# Editing a nanobody against a 3-hydroxyacyl-CoA dehydrogenase C-terminal domain

The target is a 3-hydroxyacyl-CoA dehydrogenase C-terminal domain-containing protein from Alveolata.

Target sequence: MGKTCSTSRDTPGFIANRILMPYINEAIFALYENVGTAEDIDKTMKLGTNVPMGPLTLADFVGLDTCLAIMNVLHNDLGDSKYRPCPLLVNYVNAGFLGRKSGRGFYEY

Starting nanobody, numbered sequentially rather than by an antibody scheme: QVQLQESGGGLVQAGGSLRLSCAASGSISSNFAMTWYRQAPGKQREWVATMLNGIDFIYASSVEGRFTLSRDNAKNTVYLQMNSLKPEDTAVYYCNLYQDDTEYWGQGTQVTVSS

Folding the sequences together gives this model.
């Protein structure tokens, strides 16, 4: 019965961040684990889920440093290792590959 | 083929509110992303919020709880409601539409928050 939190549950952005950011992080794990290229992962997800862009393109639009910050908040707040940022995301941010704003993220711009 | 026009910017005191509009002068696909970015003088462009397909919204931590995206389907317009404004929200706000592997940018609207 802990489902009802009137302020949080009435704001779609909190729900999407809670789900969408871990989805992006999992796509980064797929890239990190060599499941496919960035293009393969994005193309597969676009075809399978009717979205305007794949998760790795979205990460570059948001900014990899911002994605990392959001994942760190989720990881710290929820206390579950399933929300840990992918090491590849951390490495990209440390290397200055921040997405579109830096000229390179998972793609070059 | 799509042109974007931002409006609703202006000068407001800290703690105040503004609503930005991004109106499209062409067809928006049912499969799109509409993003607000902002840029203060001398700083990198900063992601603010993204709407996916009109139903999923994500926000930068610095604006979450204060800013809200919404859409008017009939008017082909996306809104950014900005509450509890702070001087650090001062920037030119740009809307960006991504559809069919193509980006469209508005010209930007100035938001100035005085202390």
């Amino acid at each position: 019965m802990g489902k009802t939190c009137s302020t949080s549950r009435d704001t779609p952005g909190f729900i999407a961040n809670r789900i969408l950011m871990p989805y992006i992080n999992e796509a980064i794990f797929a890239l990190y684990e060599n499941v496919g290229t960035a293009e393969d992962i994005d193309k597969t997800m676009k075809l399978g889920t009717n979205v305007p862009m794949g998760p790795l393109t979205l990460a570059d639009f948001v900014g990899l440093d911002t994605c990392l910050a959001i994942m760190n908040v989720l990881h710290n707040d929820l206390g579950d290792s399933k929300y840990r940022p992918c090491p590849l995301l951390v490495n990209y941010v440390n290397a200055g590959f921040l997405g579109r704003k830096s000229g390179r993220g998972f793609y070059e711009y | 083929q799509v042109q974007l026009q931002e409006s609703g910017g202006g000068l407001v005191q800290a703690g105040g509110s503004l609503r930005l509009s991004c109106a499209a002068s062409g067809s928006i696909s049912s499969n799109f992303a509409m993003t607000w970015y902002r840029q203060a003088p001398g700083k990198q462009r900063e992601w603010v919020a993204t709407m996916l397909n009109g139903i999923d919204f994500i926000y930068a931590s610095s604006v979450e709880g204060r800013f809200t995206l919404s859409r008017d389907n009939a008017k082909n317009t996306v809104y950014l409601q900005m509450n509890s404004l702070k001087p650090e929200d001062t920037a030119v706000y740009y809307c960006n539409l991504y559809q069919d592997d193509t980006e469209y940018w508005g010209q930007g609207t100035q938001v100035t928050v005085s202390s």

All structures and binding effects described here are computed, not measured.

## CDR3 and the surface around target Pro52 and Phe61

The first mutant pairs F32L in the binder's CDR1 with Y98V in CDR3. Relative to the starting design, the pair is likely to be highly detrimental to binding. Binder Tyr98 originally lies against target Pro52, Met53 and Phe61, whereas binder Phe32 only grazes Pro52. The mutant has no reliable bound arrangement. Valine may be too short to cover this hydrophobic patch, although the edits cannot be judged separately. The starting sequence remains the working design.

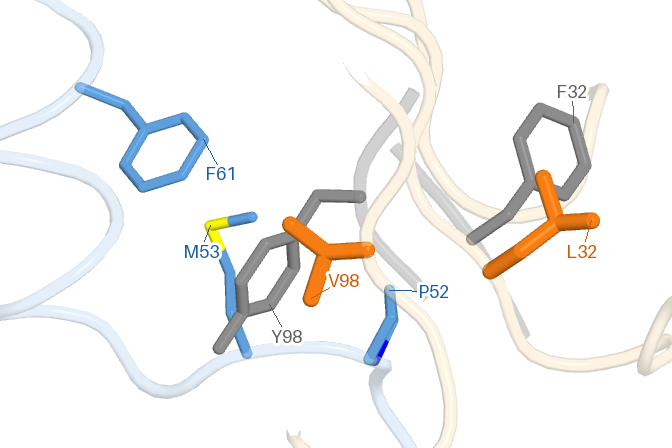
Y98V and F32L near target Pro52, Met53 and Phe61, with old side chains in gray, new ones in orange and target residues in blue. These views use one predicted model apiece and draw its polar contacts as dashes; the discussion ignores those that don't recur across predictions.

Combining F57L in CDR2 with Y98R severely compromises predicted affinity. Binder Phe57 originally rests on target Pro12 and Gly13, so two contact regions change at once, and the mutant cannot be placed with confidence. Arginine has ample reach, but its charge is probably a poor match for the nonpolar surface under the tyrosine.

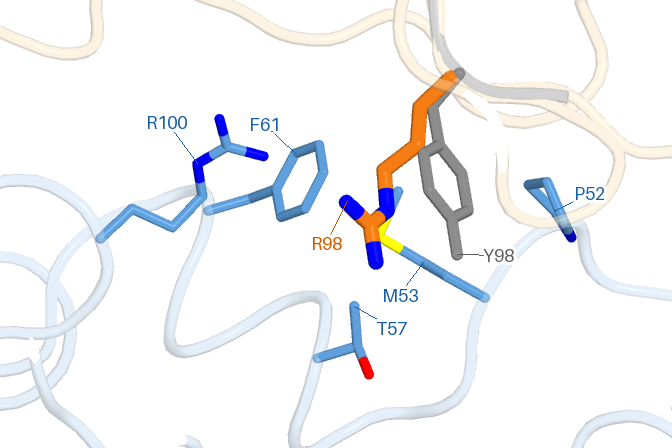
Y98R, overlaid on the earlier pose, near target Pro52, Met53, Thr57, Phe61 and Arg100.

With N53L in CDR2 and Y98I, the nanobody is expected to bind far worse. Binder Asn53 hydrogen-bonds to the backbone of target Asn50, which a leucine side chain cannot do, and again no dependable pose emerges. These three mutants all replace binder Tyr98, suggesting that its ring matters, though none changes it alone.

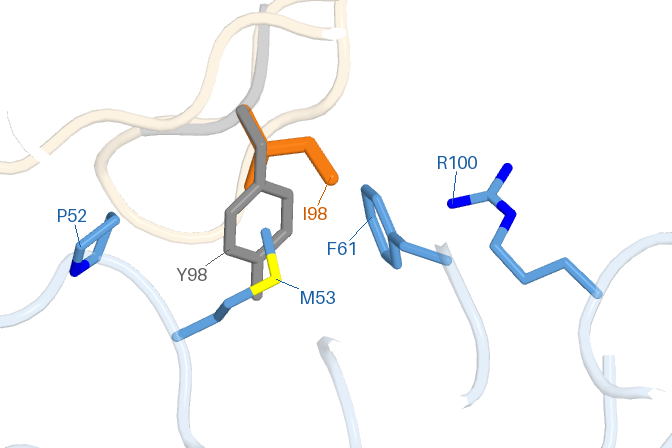
Y98I, overlaid on the earlier pose, near target Pro52, Met53, Phe61 and Arg100.

## CDR1 and CDR2 between the target's Asn17 helix and Pro52 loop

M34V in CDR1 together with F57V is likely to be beneficial for binding, and this mutant becomes the working design. Binder residue 34 has no lasting target contact in either form. Binder Val57 gives up the ring's packing against target Pro12 and Gly13, and binder Tyr59 loses its backbone hydrogen bond to target Asn17. Meanwhile, binder Ala33 settles against target Pro52, and binder Trp105 against target Arg100. The smaller side chains may let the binder seat itself better overall.

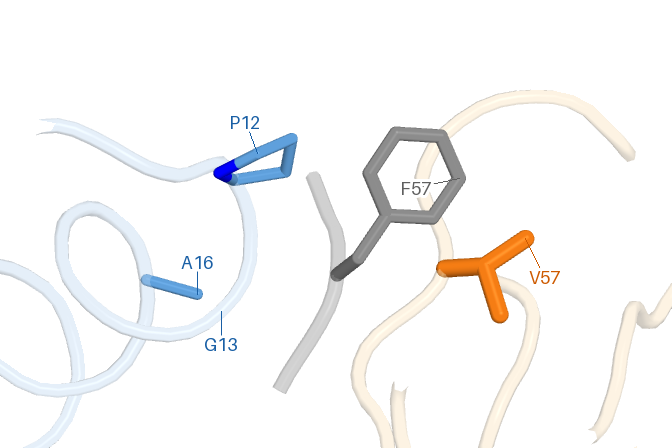
F57V beside target Pro12, Gly13 and Ala16.

The F32I and D56I edits boost predicted affinity, and both are kept. Binder Ile32 skims target Pro52, as phenylalanine does. In CDR2, Asp56 has no persistent partner, whereas Ile56 lightly touches target Ala16 and Leu20, a nonpolar helical surface that plausibly prefers a hydrocarbon to a carboxylate. Binder Leu52 also gains packing against target Pro52, and the backbone bond to target Asn17 returns. Either edit could be responsible.

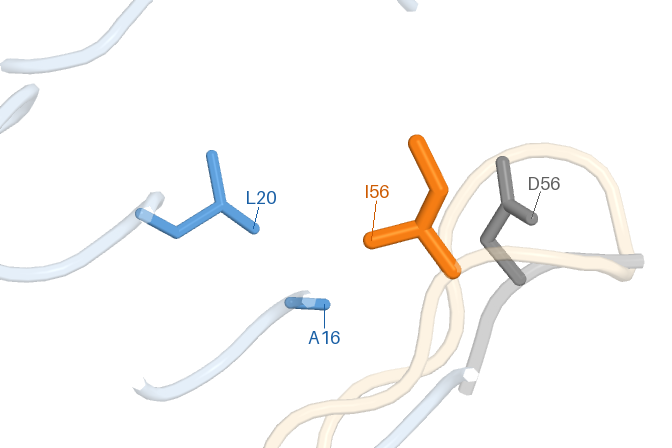
D56I beside target Ala16 and Leu20.

As for A33V with I56Y, the modelled binder ends up binding worse, so the working design stands. Binder Val33 reaches target Met53 as well as Pro52, while binder Tyr56 loses the isoleucine's light contacts. Hydrogen bonds from binder Asn31 and Asn53 to the target backbone, at Val51 and Asn50 respectively, disappear. Added bulk may be nudging the binder away from this target loop.

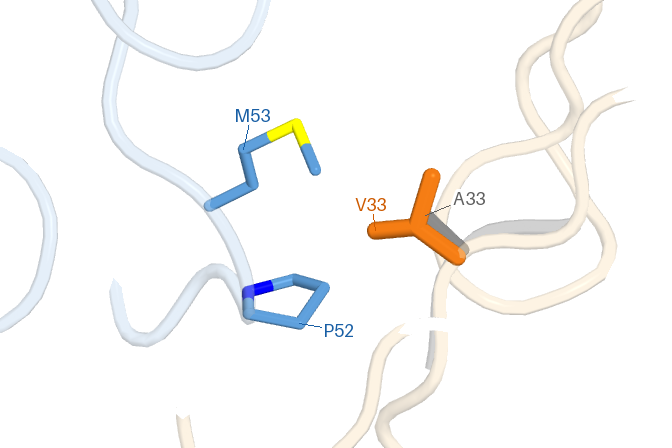
A33V beside target Pro52 and Met53.

Y59H in CDR2 with T102V in CDR3 is likely to benefit binding, and both edits join the working design. Binder His59 retains the backbone hydrogen bond to target Asn17, though here it lacks the tyrosine's packing against target Gly13. Binder residue 102 has no steady partner before or after, and binder Asn53 stops packing against target Pro52. The contacts do not explain the gain.

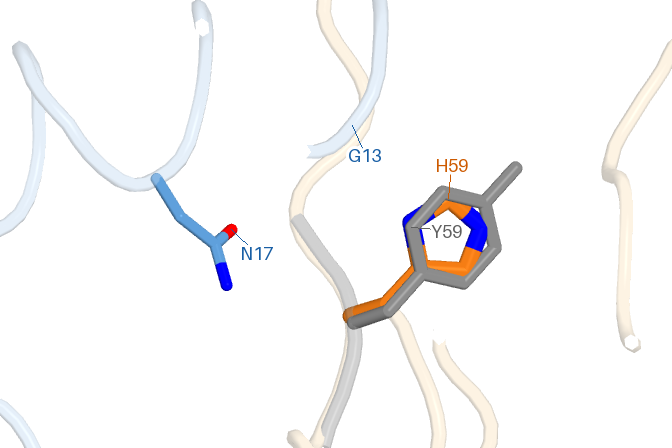
Y59H beside target Gly13 and Asn17.

The combination of L52P and I58V in CDR2 with Y98H sharply lowers computed affinity and is set aside. Binder Ile58 spans target Ala16, Asn17, Leu20 and Leu58, but valine, one carbon smaller, keeps only Leu20. Of the tyrosine's target partners, binder His98 keeps only Met53. Binder residue 52 trades target Pro52 for Leu58, and the backbone bond to target Asn17 is lost. Thinner packing at several sites is a plausible cause.

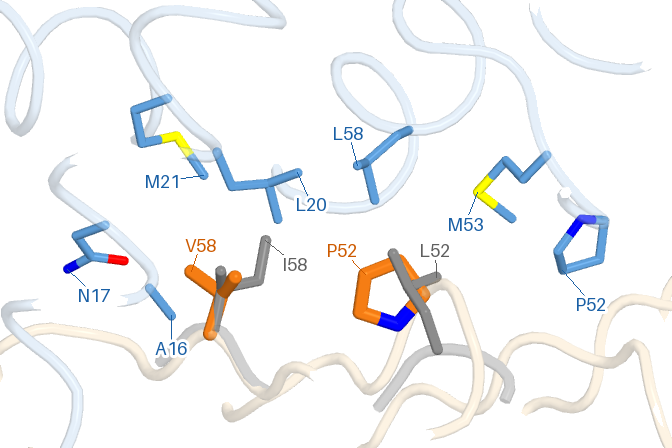
I58V and L52P among target Ala16, Asn17, Leu20, Pro52, Met53 and Leu58.

With N53Y and H59L, the nanobody is predicted to bind far worse, and neither edit is kept. Binder Tyr53 exchanges the asparagine's hydrogen bond to target Asn50 for packing against target Pro52 and Leu58, while binder Leu59 loses the bond to target Asn17. The pose shifts, and framework residues Tyr37 and Trp47 lose, respectively, a hydrogen bond to the backbone of target Phe61 and packing against target Val62. New hydrophobic contacts apparently cannot make up for the displacement.

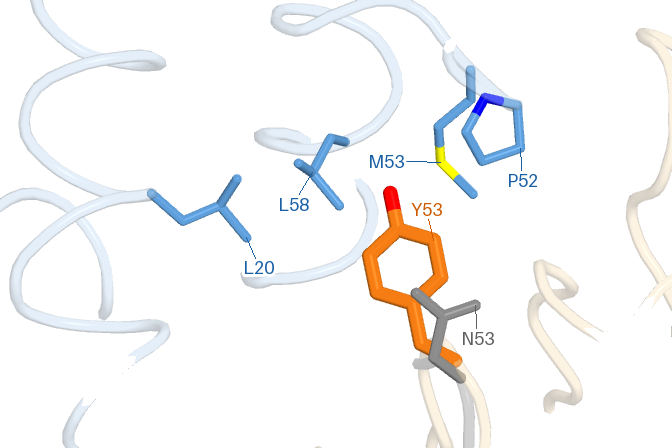
N53Y near target Leu20, Pro52, Met53 and Leu58, with the old binder overlaid on the new pose.

## The region around target Arg100

I32P in CDR1 with E103D in CDR3 is likely to be strongly detrimental to binding, leaving the working design unchanged. Binder Glu103 lies against target Phe61 and Arg100 and forms a salt bridge with the latter. The shorter aspartate keeps only the bridge. Binder Pro32 still grazes target Pro52, but binder Tyr98 loses its packing there. Proline restricts the backbone and may distort CDR1, although this mutant alone cannot assign the cause.

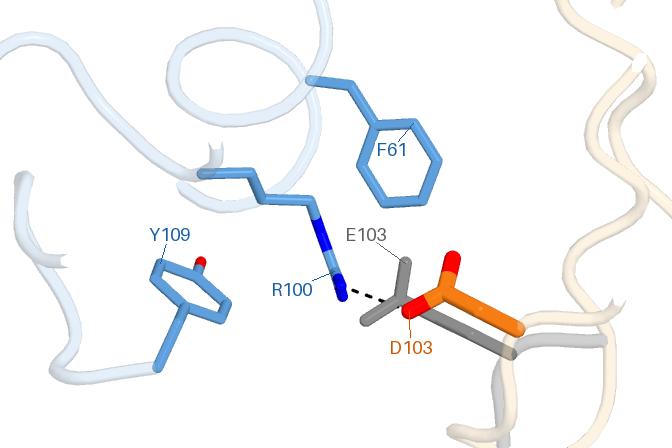
E103D near target Phe61, Arg100 and Tyr109.

Pairing E103D with N96V, also in CDR3, leaves predicted affinity about the same, and the mutant is not adopted. Binder Asp103 again keeps only the salt bridge. Binder Val96 brushes target Phe61 as asparagine does, and binder Thr35 gains packing against that ring. Aspartate is tolerated here, which points toward proline as the previous mutant's problem, unless Val96 is offsetting a cost.

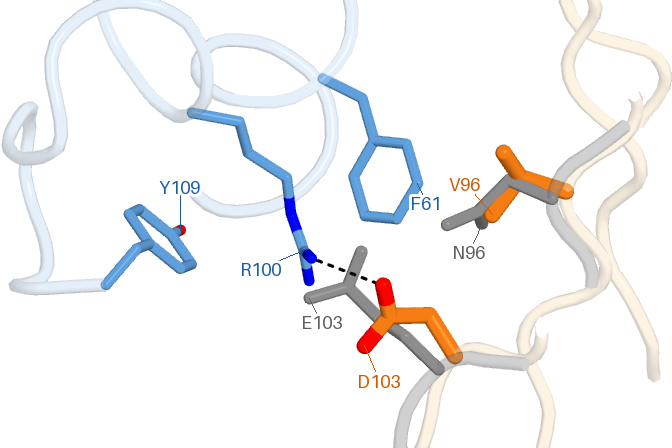
E103D and N96V near target Phe61, Arg100 and Tyr109.

When G54E in CDR2 accompanies N96V and E103D, the nanobody is expected to bind better, and all three edits are carried forward. Binder Val96 and Asp103 behave as in the preceding mutant, so the comparison singles out G54E in this background. Yet neither glycine nor glutamate holds a steady target contact. Instead, binder Thr50 now meets target Leu58, and binder Leu52 meets target Met53. Replacing a flexible glycine may favor a loop shape that presents these neighbors better.

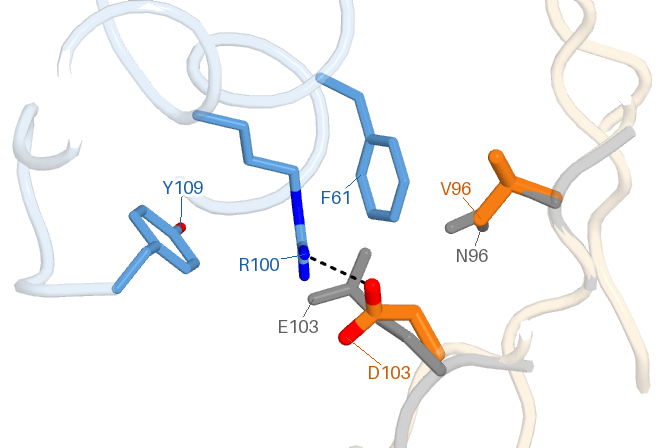
E103D and N96V in the triple mutant, near target Phe61, Arg100 and Tyr109.

## The hydrophobic center and its charged borders

N31I in CDR1 with V96F is likely to be very harmful to binding relative to the working design. Binder residue 31 rests on target Pro52 in both forms, and binder Phe96 loses the valine's faint contact with target Phe61. These small contact changes do not account for so large a loss.

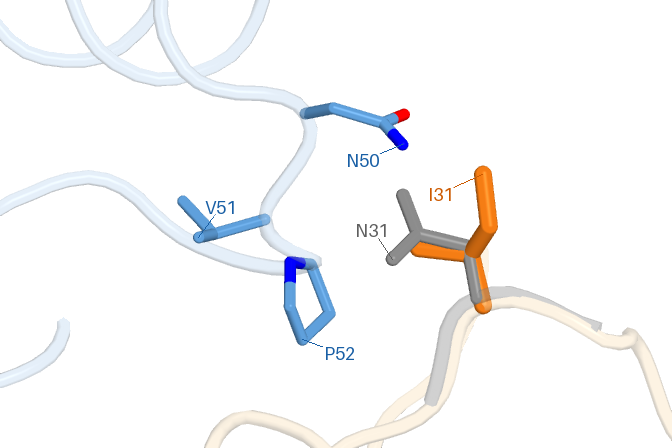
N31I beside target Asn50, Val51 and Pro52.

The T35L, L52R and Y98S edits, one in each CDR, greatly compromise modelled affinity. In the working design, binder Thr35 meets target Phe61, binder Leu52 covers target Met53 and Leu58, and binder Tyr98 spans target Pro52, Met53, Thr57 and Phe61. The mutant has no trustworthy pose. Extra bulk, a charge on a nonpolar surface and the missing ring could each contribute.

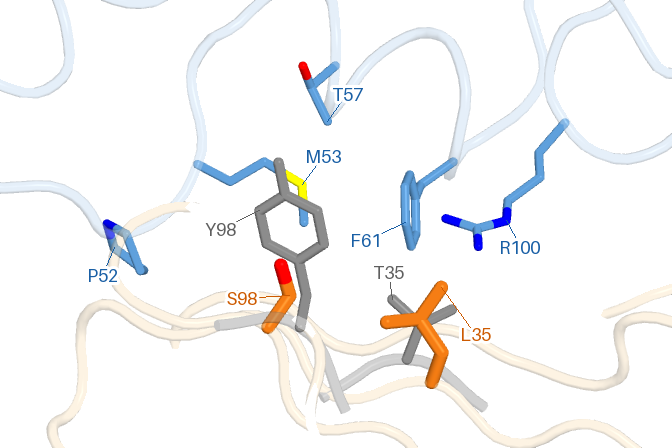
Y98S and T35L near target Pro52, Met53, Thr57, Phe61 and Arg100.

As for V57A with D103Y, the binder is predicted to end up binding worse. Binder Ala57 keeps the valine's glancing contacts with target Gly13, Ala16 and Asn17. Binder Tyr103 lies against target Arg100 and hydrogen-bonds to it, but the salt bridge is gone, as is the packing of binder Tyr98 against target Thr57. The arginine seems to prefer an acidic partner, although V57A may share the cost.

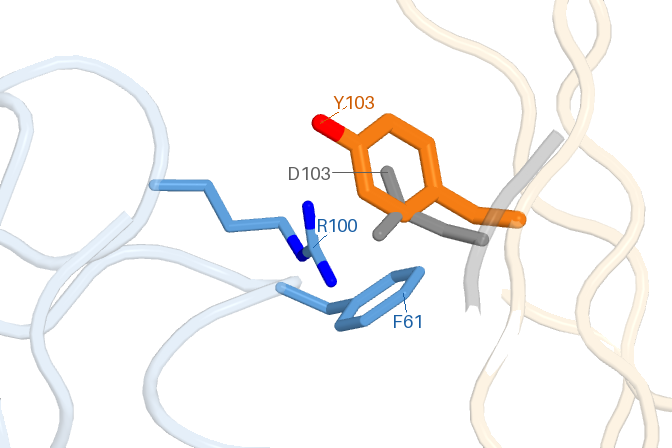
D103Y beside target Phe61 and Arg100.

A33L in CDR1 with D101H in CDR3 is likely to be highly detrimental to binding. Binder Asp101 forms a salt bridge with target Lys46, which histidine scarcely touches. Binder Leu33 extends beyond target Pro52 to Met53 and Phe61, but binder Thr50 and Leu52 lose their packing in the target's Met53 and Leu58 region. As with A33V, a larger residue may gain contacts at its neighbors' expense, though the lost charge pair could matter as much.

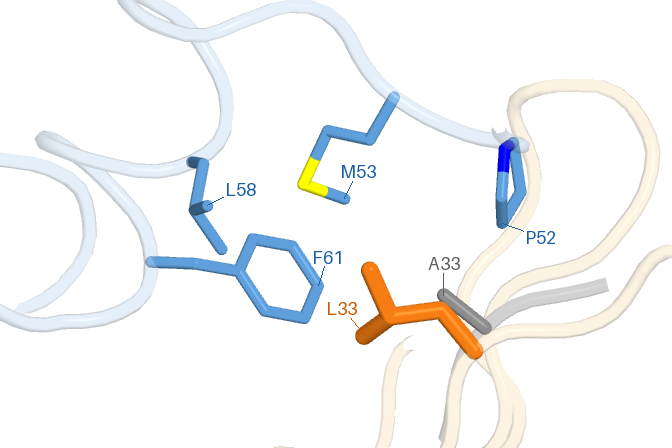
A33L among target Pro52, Met53, Leu58 and Phe61.

Together, T35M, V57I and I58L severely reduce predicted affinity. Binder Met35 adds target Met53 to the threonine's contact with Phe61, while binder Thr50 loses target Leu58. Binder residue 57 remains only lightly engaged. At binder position 58, leucine keeps target Leu20 but loses Ala16, Asn17 and Leu58, just as valine does. Leucine and isoleucine are the same size, so shape may matter here, although the other edits cloud the comparison.

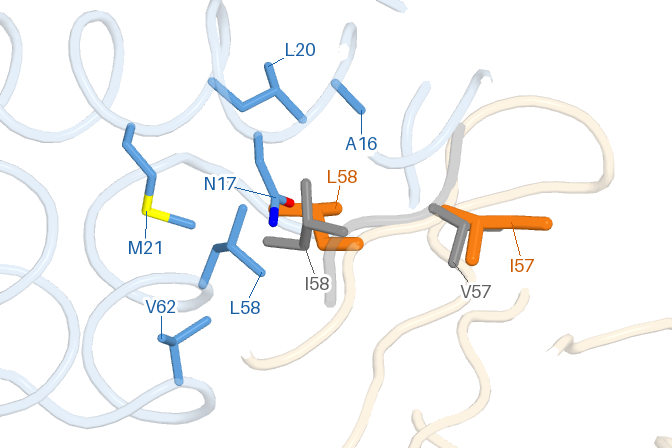
I58L and V57I near target Ala16, Asn17, Leu20, Met21, Leu58 and Val62.

## The interface as a whole

The best design overall carries F32I, M34V, G54E, D56I, F57V, Y59H, N96V, T102V and E103D. Its interface is modelled with confidence, and it is predicted to bind far better than the starting nanobody.

Final sequence: QVQLQESGGGLVQAGGSLRLSCAASGSISSNIAVTWYRQAPGKQREWVATMLNEIIVIHASSVEGRFTLSRDNAKNTVYLQMNSLKPEDTAVYYCVLYQDDVDYWGQGTQVTVSS

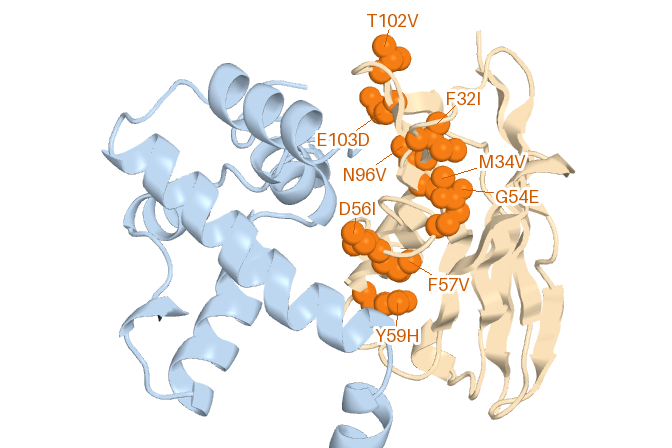
The final complex, with the target in pale blue, the binder in pale orange and side chains that differ from the start as orange spheres.

The predictions favor a binder that covers the target's hydrophobic surface with closely fitting side chains. Binder Tyr98 supplies a large aromatic ring for target Pro52, Met53 and Phe61, and binder Ile58 a branched hydrocarbon between target Ala16, Leu20 and Leu58. Every mutant replacing either fares far worse, though always alongside other edits. Around them, the favored binder keeps small residues at Ala33 and Thr35, a nonpolar Leu52, and the framework aromatics Tyr37 and Trp47.

For polar contacts, the predictions favor acids at binder positions 101 and 103, facing target Lys46 and Arg100, and a backbone at binder position 59 placed to hydrogen-bond with target Asn17. Predicted gains come mostly with edits that have little direct contact, such as G54E. The edits to avoid appear to be those that shrink or charge the hydrophobic anchors, add bulk at binder positions 33, 35, 53 or 96, put proline at 32 or 52, or remove a salt bridge.